# Mutating a helical minibinder against a Sel1 repeat protein

The target was a Sel1 repeat family protein from Pseudomonadota, possibly a single domain of it: MSLVSDTESENNEIKKAIDIVSQAFSDKDYGTALTLLKPLADLGIGEALGMLGLAYKTGSGVEPDGIKAVELLQKAVELGDVLAARNLALLYQFGMSNVEQNSEASKKYHQIAQKMGAKYGEFD

The starting design was a 90-residue minibinder: MPPPDPNELEMEFNLLFRKYRREGKEAKAKFVYYIMDRLMAYLLNHPEIMKEIYELAKSYSDEELKNPKIRKELKEYLEKVKEELEKLDQ

The predicted pose of the binder on its target:
């Protein structure tokens, strides 16, 4: 079943799916949220990778896992997700049980987040 | 009332930011108000985020926020954040 094959080309369907995922997280329906989120992340949607990485950082529906969070958030940054860069900066600022605190990495990702914010025009 | 879980606050901040980015100026105003109203303690412990939210909130005019109570409360929150940011610059 190739239910996902056409959604990559339709930005409106992706936006709707992200809204549904966001609402499910807000409702703490993590099962629904993660079920819908994972195919979007597999398609390389930067926002979805950022949301999944944050779920591993905060333990929202999964066991917290800093290594997996860093991996997913880094991919999201490469795909232009501003919030992923900010979340990596915070992750390295404080560390997690399996990711060592790193002030230099934290400063790097803060700077990246500022540059990416200006590119998206959300922070005039 | 028990204090909110910091992990839940972080998720909430991220979800609202992403929604605001997609939904335009009315959602932006609600995002900023909600952050200031519920997440002030979170902001005070995260100066870089506090600075970003302050700059975003500064961009509003009175015409963009129609509810007078929200306008007043947001202005009060903004003065508090401005004072805290000035301390960090000292």
């Amino acid at each position: 079943m190739s239910l996902v094959s056409d959604t990559e080309s339709e930005n409106n369907e992706i936006k709707k799916a992200i809204d549904i995922v966001s609402q499910a997280f807000s409702d703490k329906d993590y099962g629904t949220a993660l079920t819908l989120l994972k195919p979007l992340a597999d398609l390389g949607i930067g926002e979805a990778l950022g949301m999944l990485g944050l779920a591993y950082k905060t333990g929202s529906g999964v066991e917290p896992d800093g290594i997996k969070a860093v991996e997913l958030l880094q991919k999201a940054v490469e795909l232009g997700d501003v919030l992923a860069a900010r979340n990596l900066a915070l992750l390295y600022q404080f560390g997690m049980s399996n990711v060592e605190q790193n002030s230099e990495a934290s400063k790097k990702y803060h700077q990246i987040a500022q540059k990416m914010g200006a590119k998206y025009g959300e922070f005039d | 009332m028990p204090p909110p879980d910091p992990n839940e606050l972080e998720m909430e901040f991220n979800l609202l930011f992403r929604k605001y980015r997609r939904e335009g100026k009315e959602a932006k105003a609600k995002f900023v108000y909600y952050i200031m109203d519920r997440l002030m303690a979170y902001l005070l412990n995260h100066p870089e985020i506090m600075k970003e939210i302050y700059e975003l909130a500064k961009s509003y005019s009175d015409e963009e926020l129609k509810n007078p109570k929200i306008r007043k409360e947001l202005k009060e929150y903004l003065e508090k954040v401005k004072e805290e940011l000035e301390k960090l610059d000292q």

The site was largely helical, with a hydrophobic patch formed by target Phe25, Met51, Leu54 and Leu83. The binder's first helix lay across it and formed salt bridges with target Lys28, Glu47, Lys57 and Asp81.

Every structure and outcome here reflects a computer model's prediction of the interface, and none was measured in a laboratory. Each step made mutations in the running best binder and was compared with it. They were carried forward only if the variant ranked better.

## Step 1: Gln11 and Met15

Glutamine was put in place of Met11, which had packed against target Phe25 and Leu54, and methionine in place of Leu15, which had touched target Ser22 and Phe25.

The predicted effect was negative. Gln11 hydrogen-bonded to target Thr58 and Ser60, while Met15 only grazed the surface. Both positions lost target Phe25, suggesting that the new polar contacts did not repay the lost hydrophobic packing.

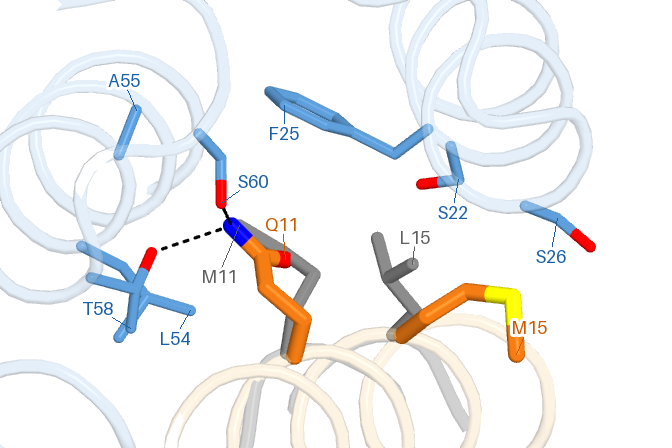
Gln11 and Met15 (orange) are shown with the old side chains (gray) and target residues including Phe25, Thr58 and Ser60 (blue). Only one of the repeated predictions is pictured each time, with dashes for its possible hydrogen bonds; a bond that most other predictions lack is treated as absent in the text.

## Step 2: Ser15 and Ile22

Serine went in place of Leu15, the neighbor of target Ser22 and Phe25, and isoleucine in place of Arg22, which had paired with target Glu47.

This variant ranked far worse. Neither new residue could be placed reliably. Removing a hydrophobic contact and a salt bridge together may have left the helix poorly anchored.

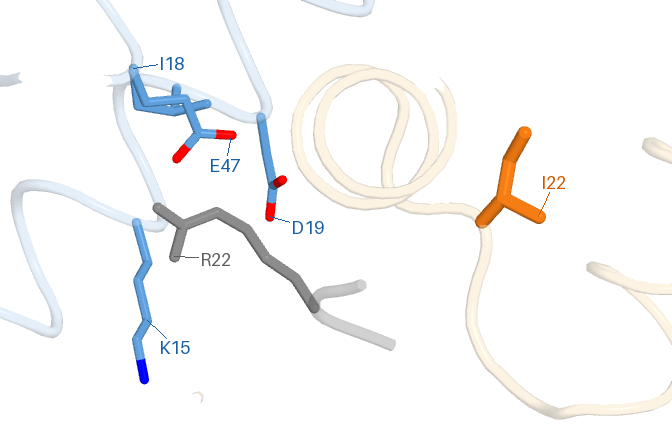
Ile22 appears near target Lys15, Ile18, Asp19 and Glu47, with the variant superimposed on the earlier pose.

## Step 3: Gln21 and Leu22

The binder received glutamine in place of Arg21, which had brushed target Glu122, and leucine in place of Arg22, the partner of target Glu47.

The pair was predicted to destabilize the complex, and the new residues' positions were uncertain. Both variants lacking Arg22 had now ranked worse, hinting that its charge mattered, although it was never mutated alone.

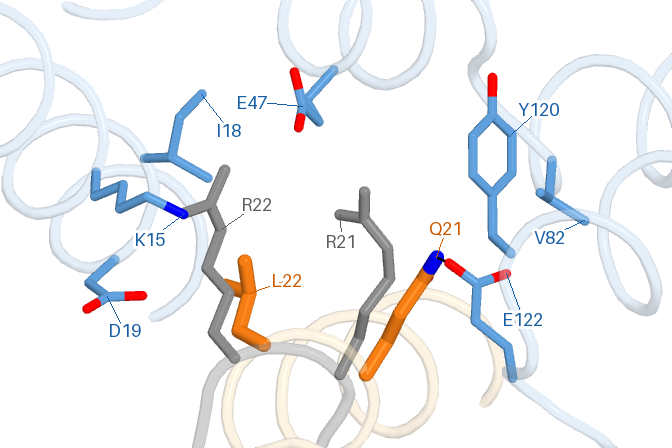
Gln21 and Leu22 are drawn with target residues including Asp19, Glu47 and Glu122.

## Step 4: Ser7 and Asn46

This step tried serine in place of Asn7, which had rested on target Thr58, and asparagine in place of His46, a loop residue that had skimmed target Leu90 and Phe94.

The mutations were predicted to diminish binding. Ser7 still met target Thr58, and Asn46 still grazed target Leu90, so the contacts offered little explanation.

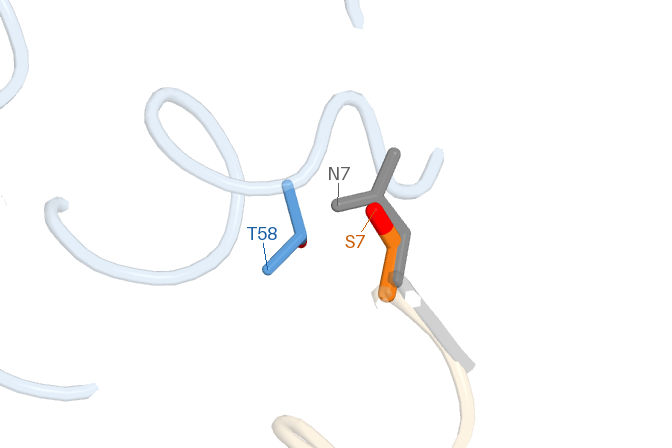
Serine in place of Asn7 is shown beside target Thr58.

## Step 5: Phe15 and Pro46

Phenylalanine was put in place of Leu15, which had touched target Ser22 and Phe25, and proline in place of His46, lightly in contact with target Leu90 and Phe94.

The variant ranked far better and became the running best. Phe15 kept leucine's contacts and added target Ser26, while Pro46 had no lasting partner. The binder also shifted, bringing its Glu8 against target Lys28 and its Met11 against target Thr58 and Ser60. That repositioning may have supplied the gain, but neither mutation could be credited separately.

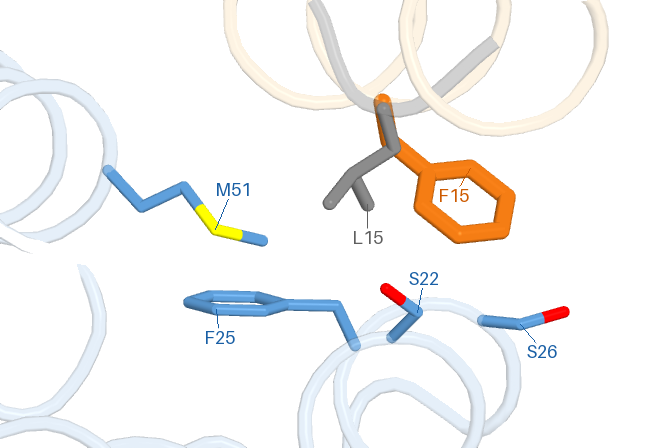
Phenylalanine in place of Leu15 is shown with target Ser22, Phe25, Ser26 and Met51.

## Step 6: Tyr17 and His18

Tyrosine went in place of Phe17, which had lain against target Val82, Leu83 and Tyr120. Histidine went in place of Arg18, which had touched target Met51 and Leu83 and formed salt bridges with target Glu47 and Asp81.

Together they were predicted to destabilize the complex. Tyr17 retained only target Leu83, and His18 hydrogen-bonded to target Glu47 but made neither salt bridge. Histidine, shorter and usually neutral, probably suited the acidic pair poorly, though reduced aromatic packing may also have contributed.

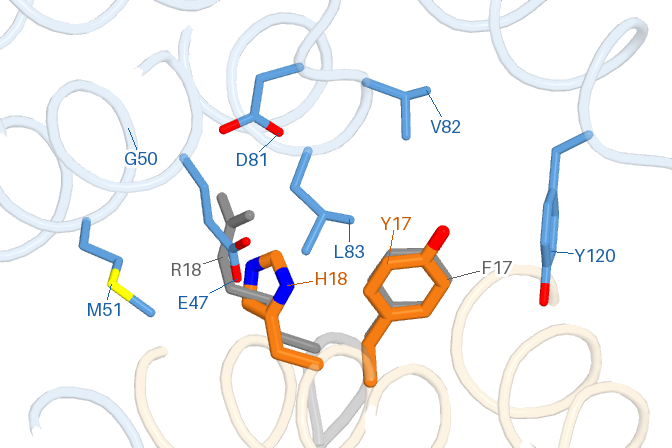
Tyr17 and His18 appear among target residues including Glu47, Asp81, Leu83 and Tyr120.

## Step 7: Gln15 and Tyr31

The mutations were glutamine in place of Phe15, which had covered target Ser22, Phe25 and Ser26, and tyrosine in place of Phe31, a second-helix contact for target Phe123.

The ranking hardly moved. Gln15 hydrogen-bonded to target Ser22 and packed against target Phe25 and Met51, while Tyr31 kept its partner. An aromatic ring at position 15 thus seemed unnecessary.

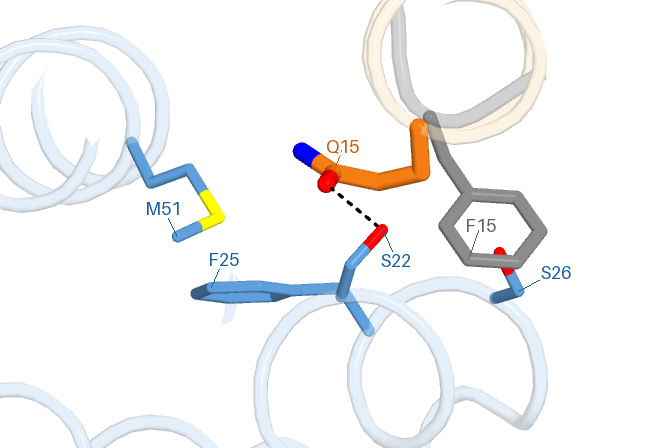
Glutamine in place of Phe15 is drawn with target Ser22, Phe25, Ser26 and Met51.

## Step 8: Asn1 and Leu15

Asparagine was put in place of Met1, which had no persistent target contact, and leucine in place of Phe15, the neighbor of target Ser22, Phe25 and Ser26.

The predicted effect was positive, and both mutations were carried forward. Leu15 again touched target Ser22 and Phe25, Asn1 remained free, and binder Met11 lost target Thr58 and Ser60. Leucine appeared sufficient here, but the contacts did not explain the gain.

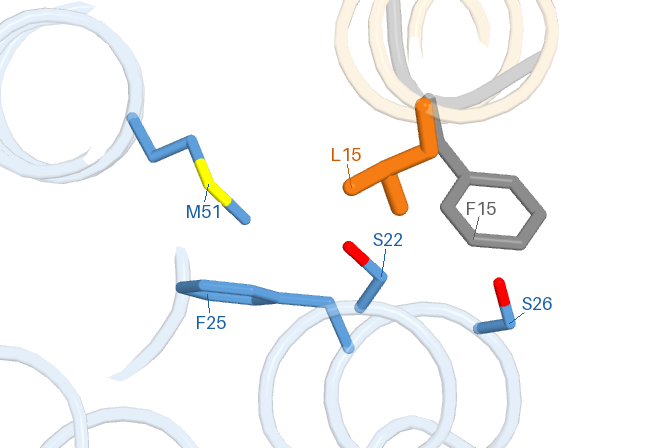
Leucine in place of Phe15 appears beside target Ser22, Phe25, Ser26 and Met51.

## Step 9: Asp12 and Leu30

This step placed aspartate in place of Glu12, which had just reached target Lys28, and leucine in place of Lys30, which had leaned on target Tyr120 from the second helix.

The predicted effect was neutral. Leu30 spread along target Tyr120 through Phe123. Asp12 gained a salt bridge to target Lys28 as binder Glu8 lost its own, probably an even exchange.

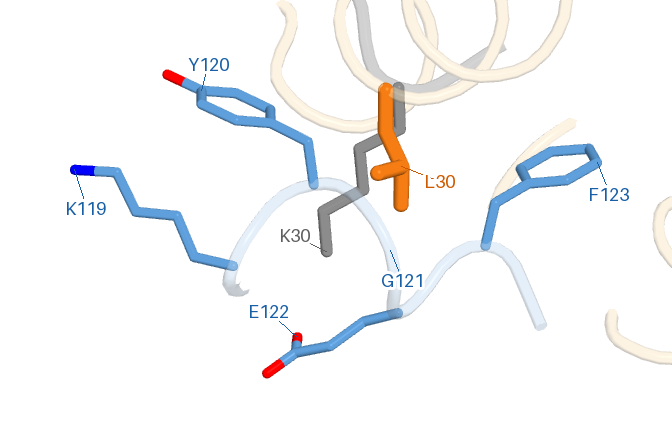
Leucine in place of Lys30 is shown with target Lys119 through Phe123.

## Step 10: Leu11 and Phe40

Leucine went in place of Met11, then touching target Phe25, Leu54 and Ala55, and phenylalanine in place of Met40, which had grazed target Leu90 from the second helix.

The variant ranked about the same. Leu11 retained target Phe25 and Leu54, apparently an adequate hydrophobic substitute, while the larger Phe40 still made only glancing contact.

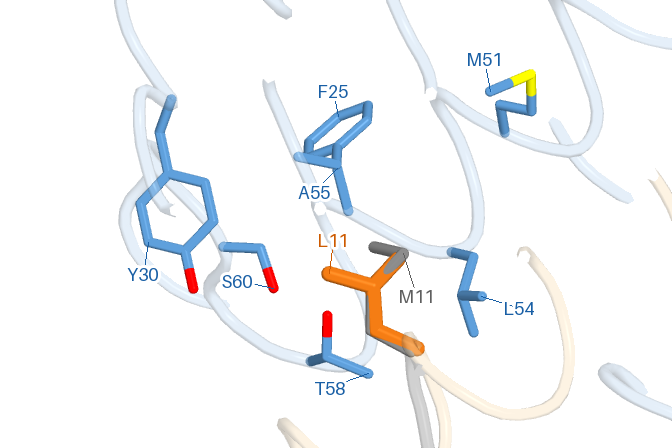
Leucine in place of Met11 appears with target residues including Phe25, Leu54 and Ala55.

## Step 11: Ala8 and Thr14

Alanine was put in place of Glu8, the salt-bridge partner of target Lys28. Threonine went in place of Asn14, which had sat against target Leu54 and Leu83 and hydrogen-bonded to target Asn87.

Binding was predicted to diminish. Ala8 made no lasting contact, and Thr14 kept the packing without the hydrogen bond. Binder Glu10 bonded to target Asn87 instead, but this apparently did not offset the lost polar interactions.

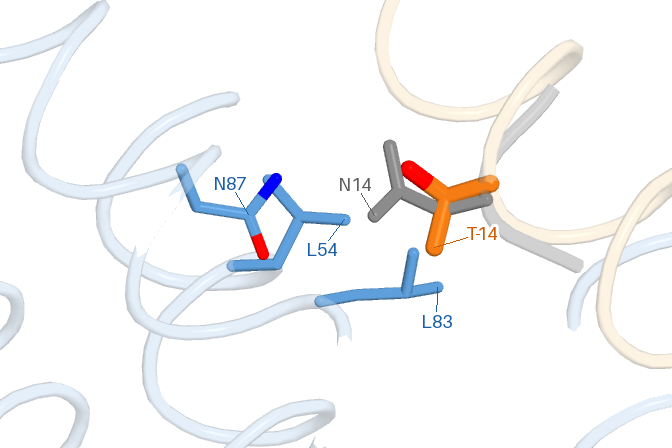
Threonine in place of Asn14 is drawn with target Leu54, Leu83 and Asn87.

## Step 12: Phe11 and Met21

The binder received phenylalanine in place of Met11, which had contacted target Phe25, Leu54 and Ala55, and methionine in place of Arg21, by now paired with target Glu47.

Predicted binding was essentially unchanged. Phe11 added target Ser60, and Met21 traded the salt bridge for packing against target Tyr120. Binder Arg18 also engaged target Glu47, which may have made that bridge expendable.

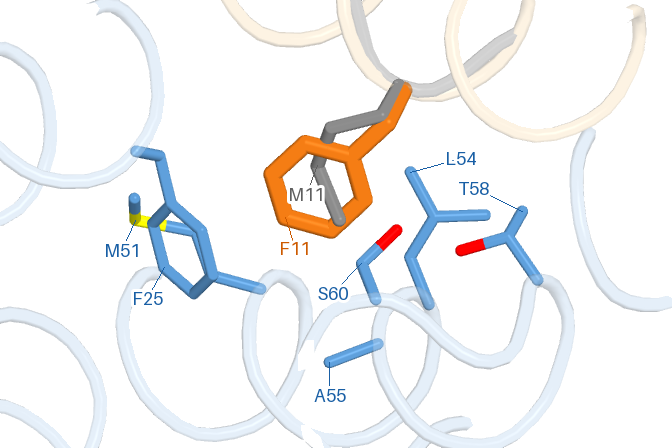
Phenylalanine in place of Met11 is shown with target residues including Phe25, Leu54 and Ser60.

## Step 13: Ile7 and Asp14

Isoleucine went in place of Asn7, beside target Thr58, and aspartate in place of Asn14, which had engaged target Leu54, Leu83 and Asn87.

The design ranked worse, although both positions kept their contacts, including the hydrogen bond. One possible cost was holding aspartate's charge against two leucines, away from water, but Ile7 could also have been responsible.

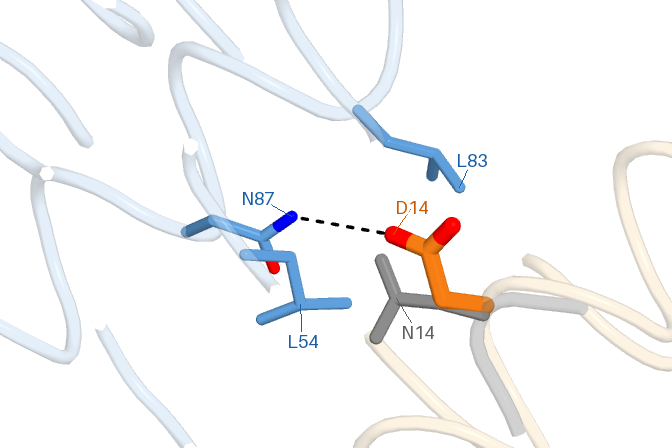
Aspartate in place of Asn14 appears with target Leu54, Leu83 and Asn87.

## Step 14: Ala11 and Ala75

Alanine was put in place of both Met11, which had touched target Phe25, Leu54 and Ala55, and Lys75. From the fifth helix, that lysine had contacted target Phe123 and Asp124 and hydrogen-bonded to the former's backbone.

The ranking held roughly level. Ala11 only brushed the target, Ala75 retained target Asp124, and binder Glu10 gained packing against target Lys57. Neither long side chain seemed essential.

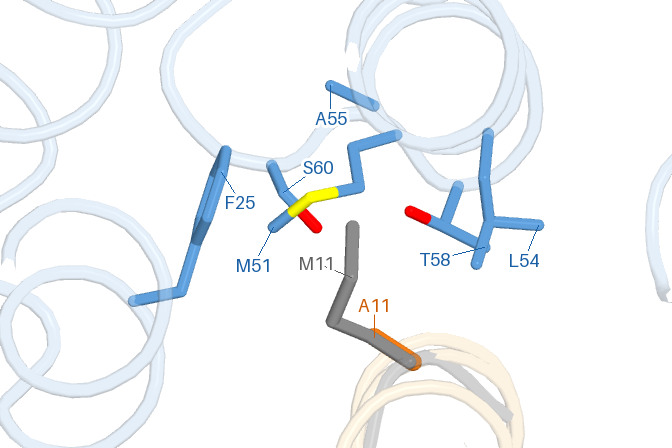
Alanine in place of Met11 is drawn with target residues including Phe25, Leu54 and Thr58.

## Step 15: Glu38 and His46

This step tried glutamate in place of Arg38, in the second helix, and histidine in place of Pro46, in the following loop. Neither old residue had consistently touched the target.

The pair was predicted to stabilize the complex and entered the running best. Neither new residue made steady contact, but binder Leu44 now packed against target Leu90. An indirect adjustment of the helix or loop was plausible, though the cause remained unclear.

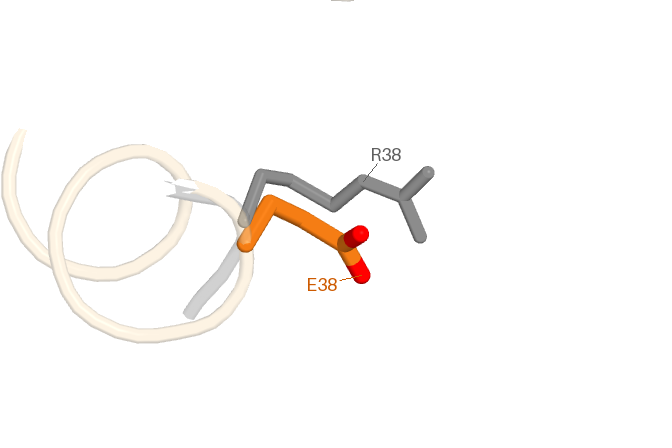
Glutamate in place of Arg38 is shown with no target residue near enough to draw.

## Step 16: Leu30 and Thr34

In the second helix, leucine went in place of Lys30, which had touched target Tyr120, and threonine in place of Tyr34, which had touched target Phe123.

The predicted effect was negligible. Leu30 reached target Tyr120, Gly121 and Phe123, and Thr34 kept its partner. Losses elsewhere, including binder Tyr33's contact with target Tyr120, may have canceled any benefit.

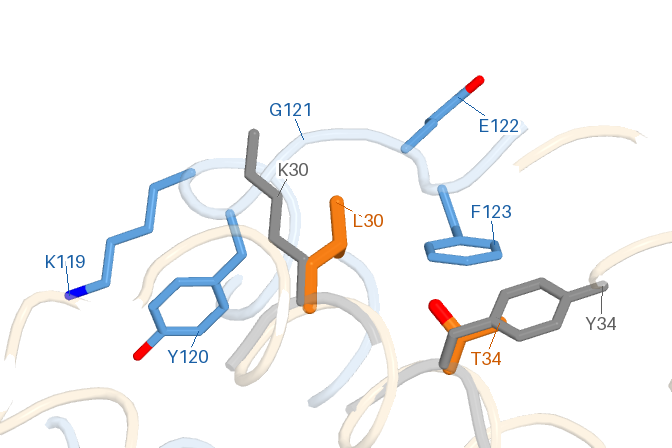
Leu30 and Thr34 appear alongside target Lys119 through Phe123.

## Step 17: Leu45 and Leu71

Leucine was put in place of both Asn45, a second-helix residue without a regular partner, and Arg71, which had met target Phe123 and Asp124 from the fifth helix.

The variant ranked about level with the running best. Leu45 gained target Phe94 and Leu71 kept target Phe123, but binder Leu65 and Leu74 both lost that second ring. Packing seemed merely to have been redistributed.

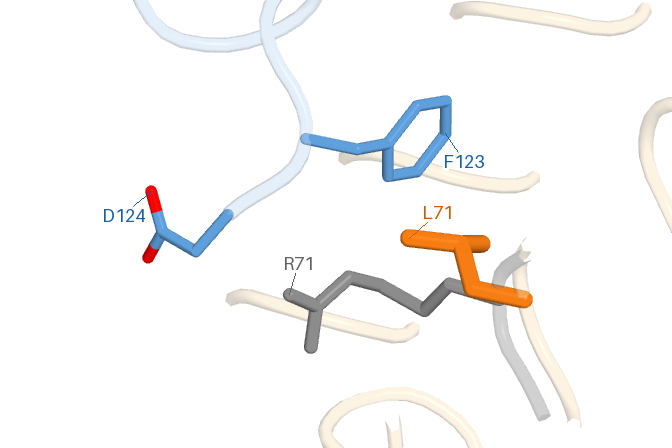
Leucine in place of Arg71 is shown with target Phe123 and Asp124.

## The resulting design

The overall best was the design from step 15: NPPPDPNELEMEFNLLFRKYRREGKEAKAKFVYYIMDELMAYLLNHPEIMKEIYELAKSYSDEELKNPKIRKELKEYLEKVKEELEKLDQ

It ranked far better than the start, with a confidently predicted interface. Because positions 15 and 46 had reverted, it differed only by asparagine in place of Met1 and glutamate in place of Arg38. Neither steadily touched the target, so their own contacts could not explain the large predicted gain.

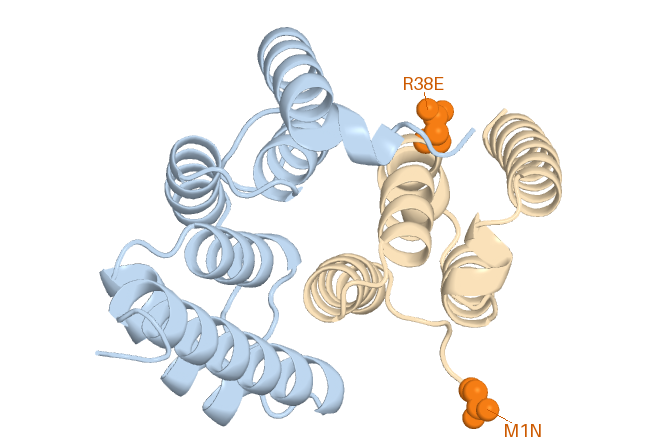
The final complex shows the target in pale blue and the binder in pale orange, with Asn1 and Glu38 as orange spheres.

## What this target wants from a binder

The predictions favored a first helix that combined hydrophobic packing with well-placed polar groups: Leu15 against target Phe25, Phe17 against target Val82, Leu83 and Tyr120, and neutral Asn14 hydrogen-bonded to target Asn87. They also favored complementary charges, with binder Glu8 and Glu10 meeting target Lys28 and Lys57, binder Arg18 spanning target Glu47 and Asp81, and binder Arg22 ultimately pairing with target Asp19.

Beyond that helix, binder Asp37 paired with target Arg86, binder Leu44 covered target Leu90 and Phe94, and binder Phe31, Tyr34, Leu65 and Leu74 gathered around target Phe123. Position 11 accepted nonpolar side chains from alanine to phenylalanine, while extra packing at positions 30 and 45 brought no evident advantage.

The predictions disfavored variants that replaced Asn7, Asn14, Phe17, Arg18 or Arg22, or that carried alanine at position 8, glutamine at 11, or serine or methionine at 15. Since mutations always came in pairs, each individual preference remained an inference.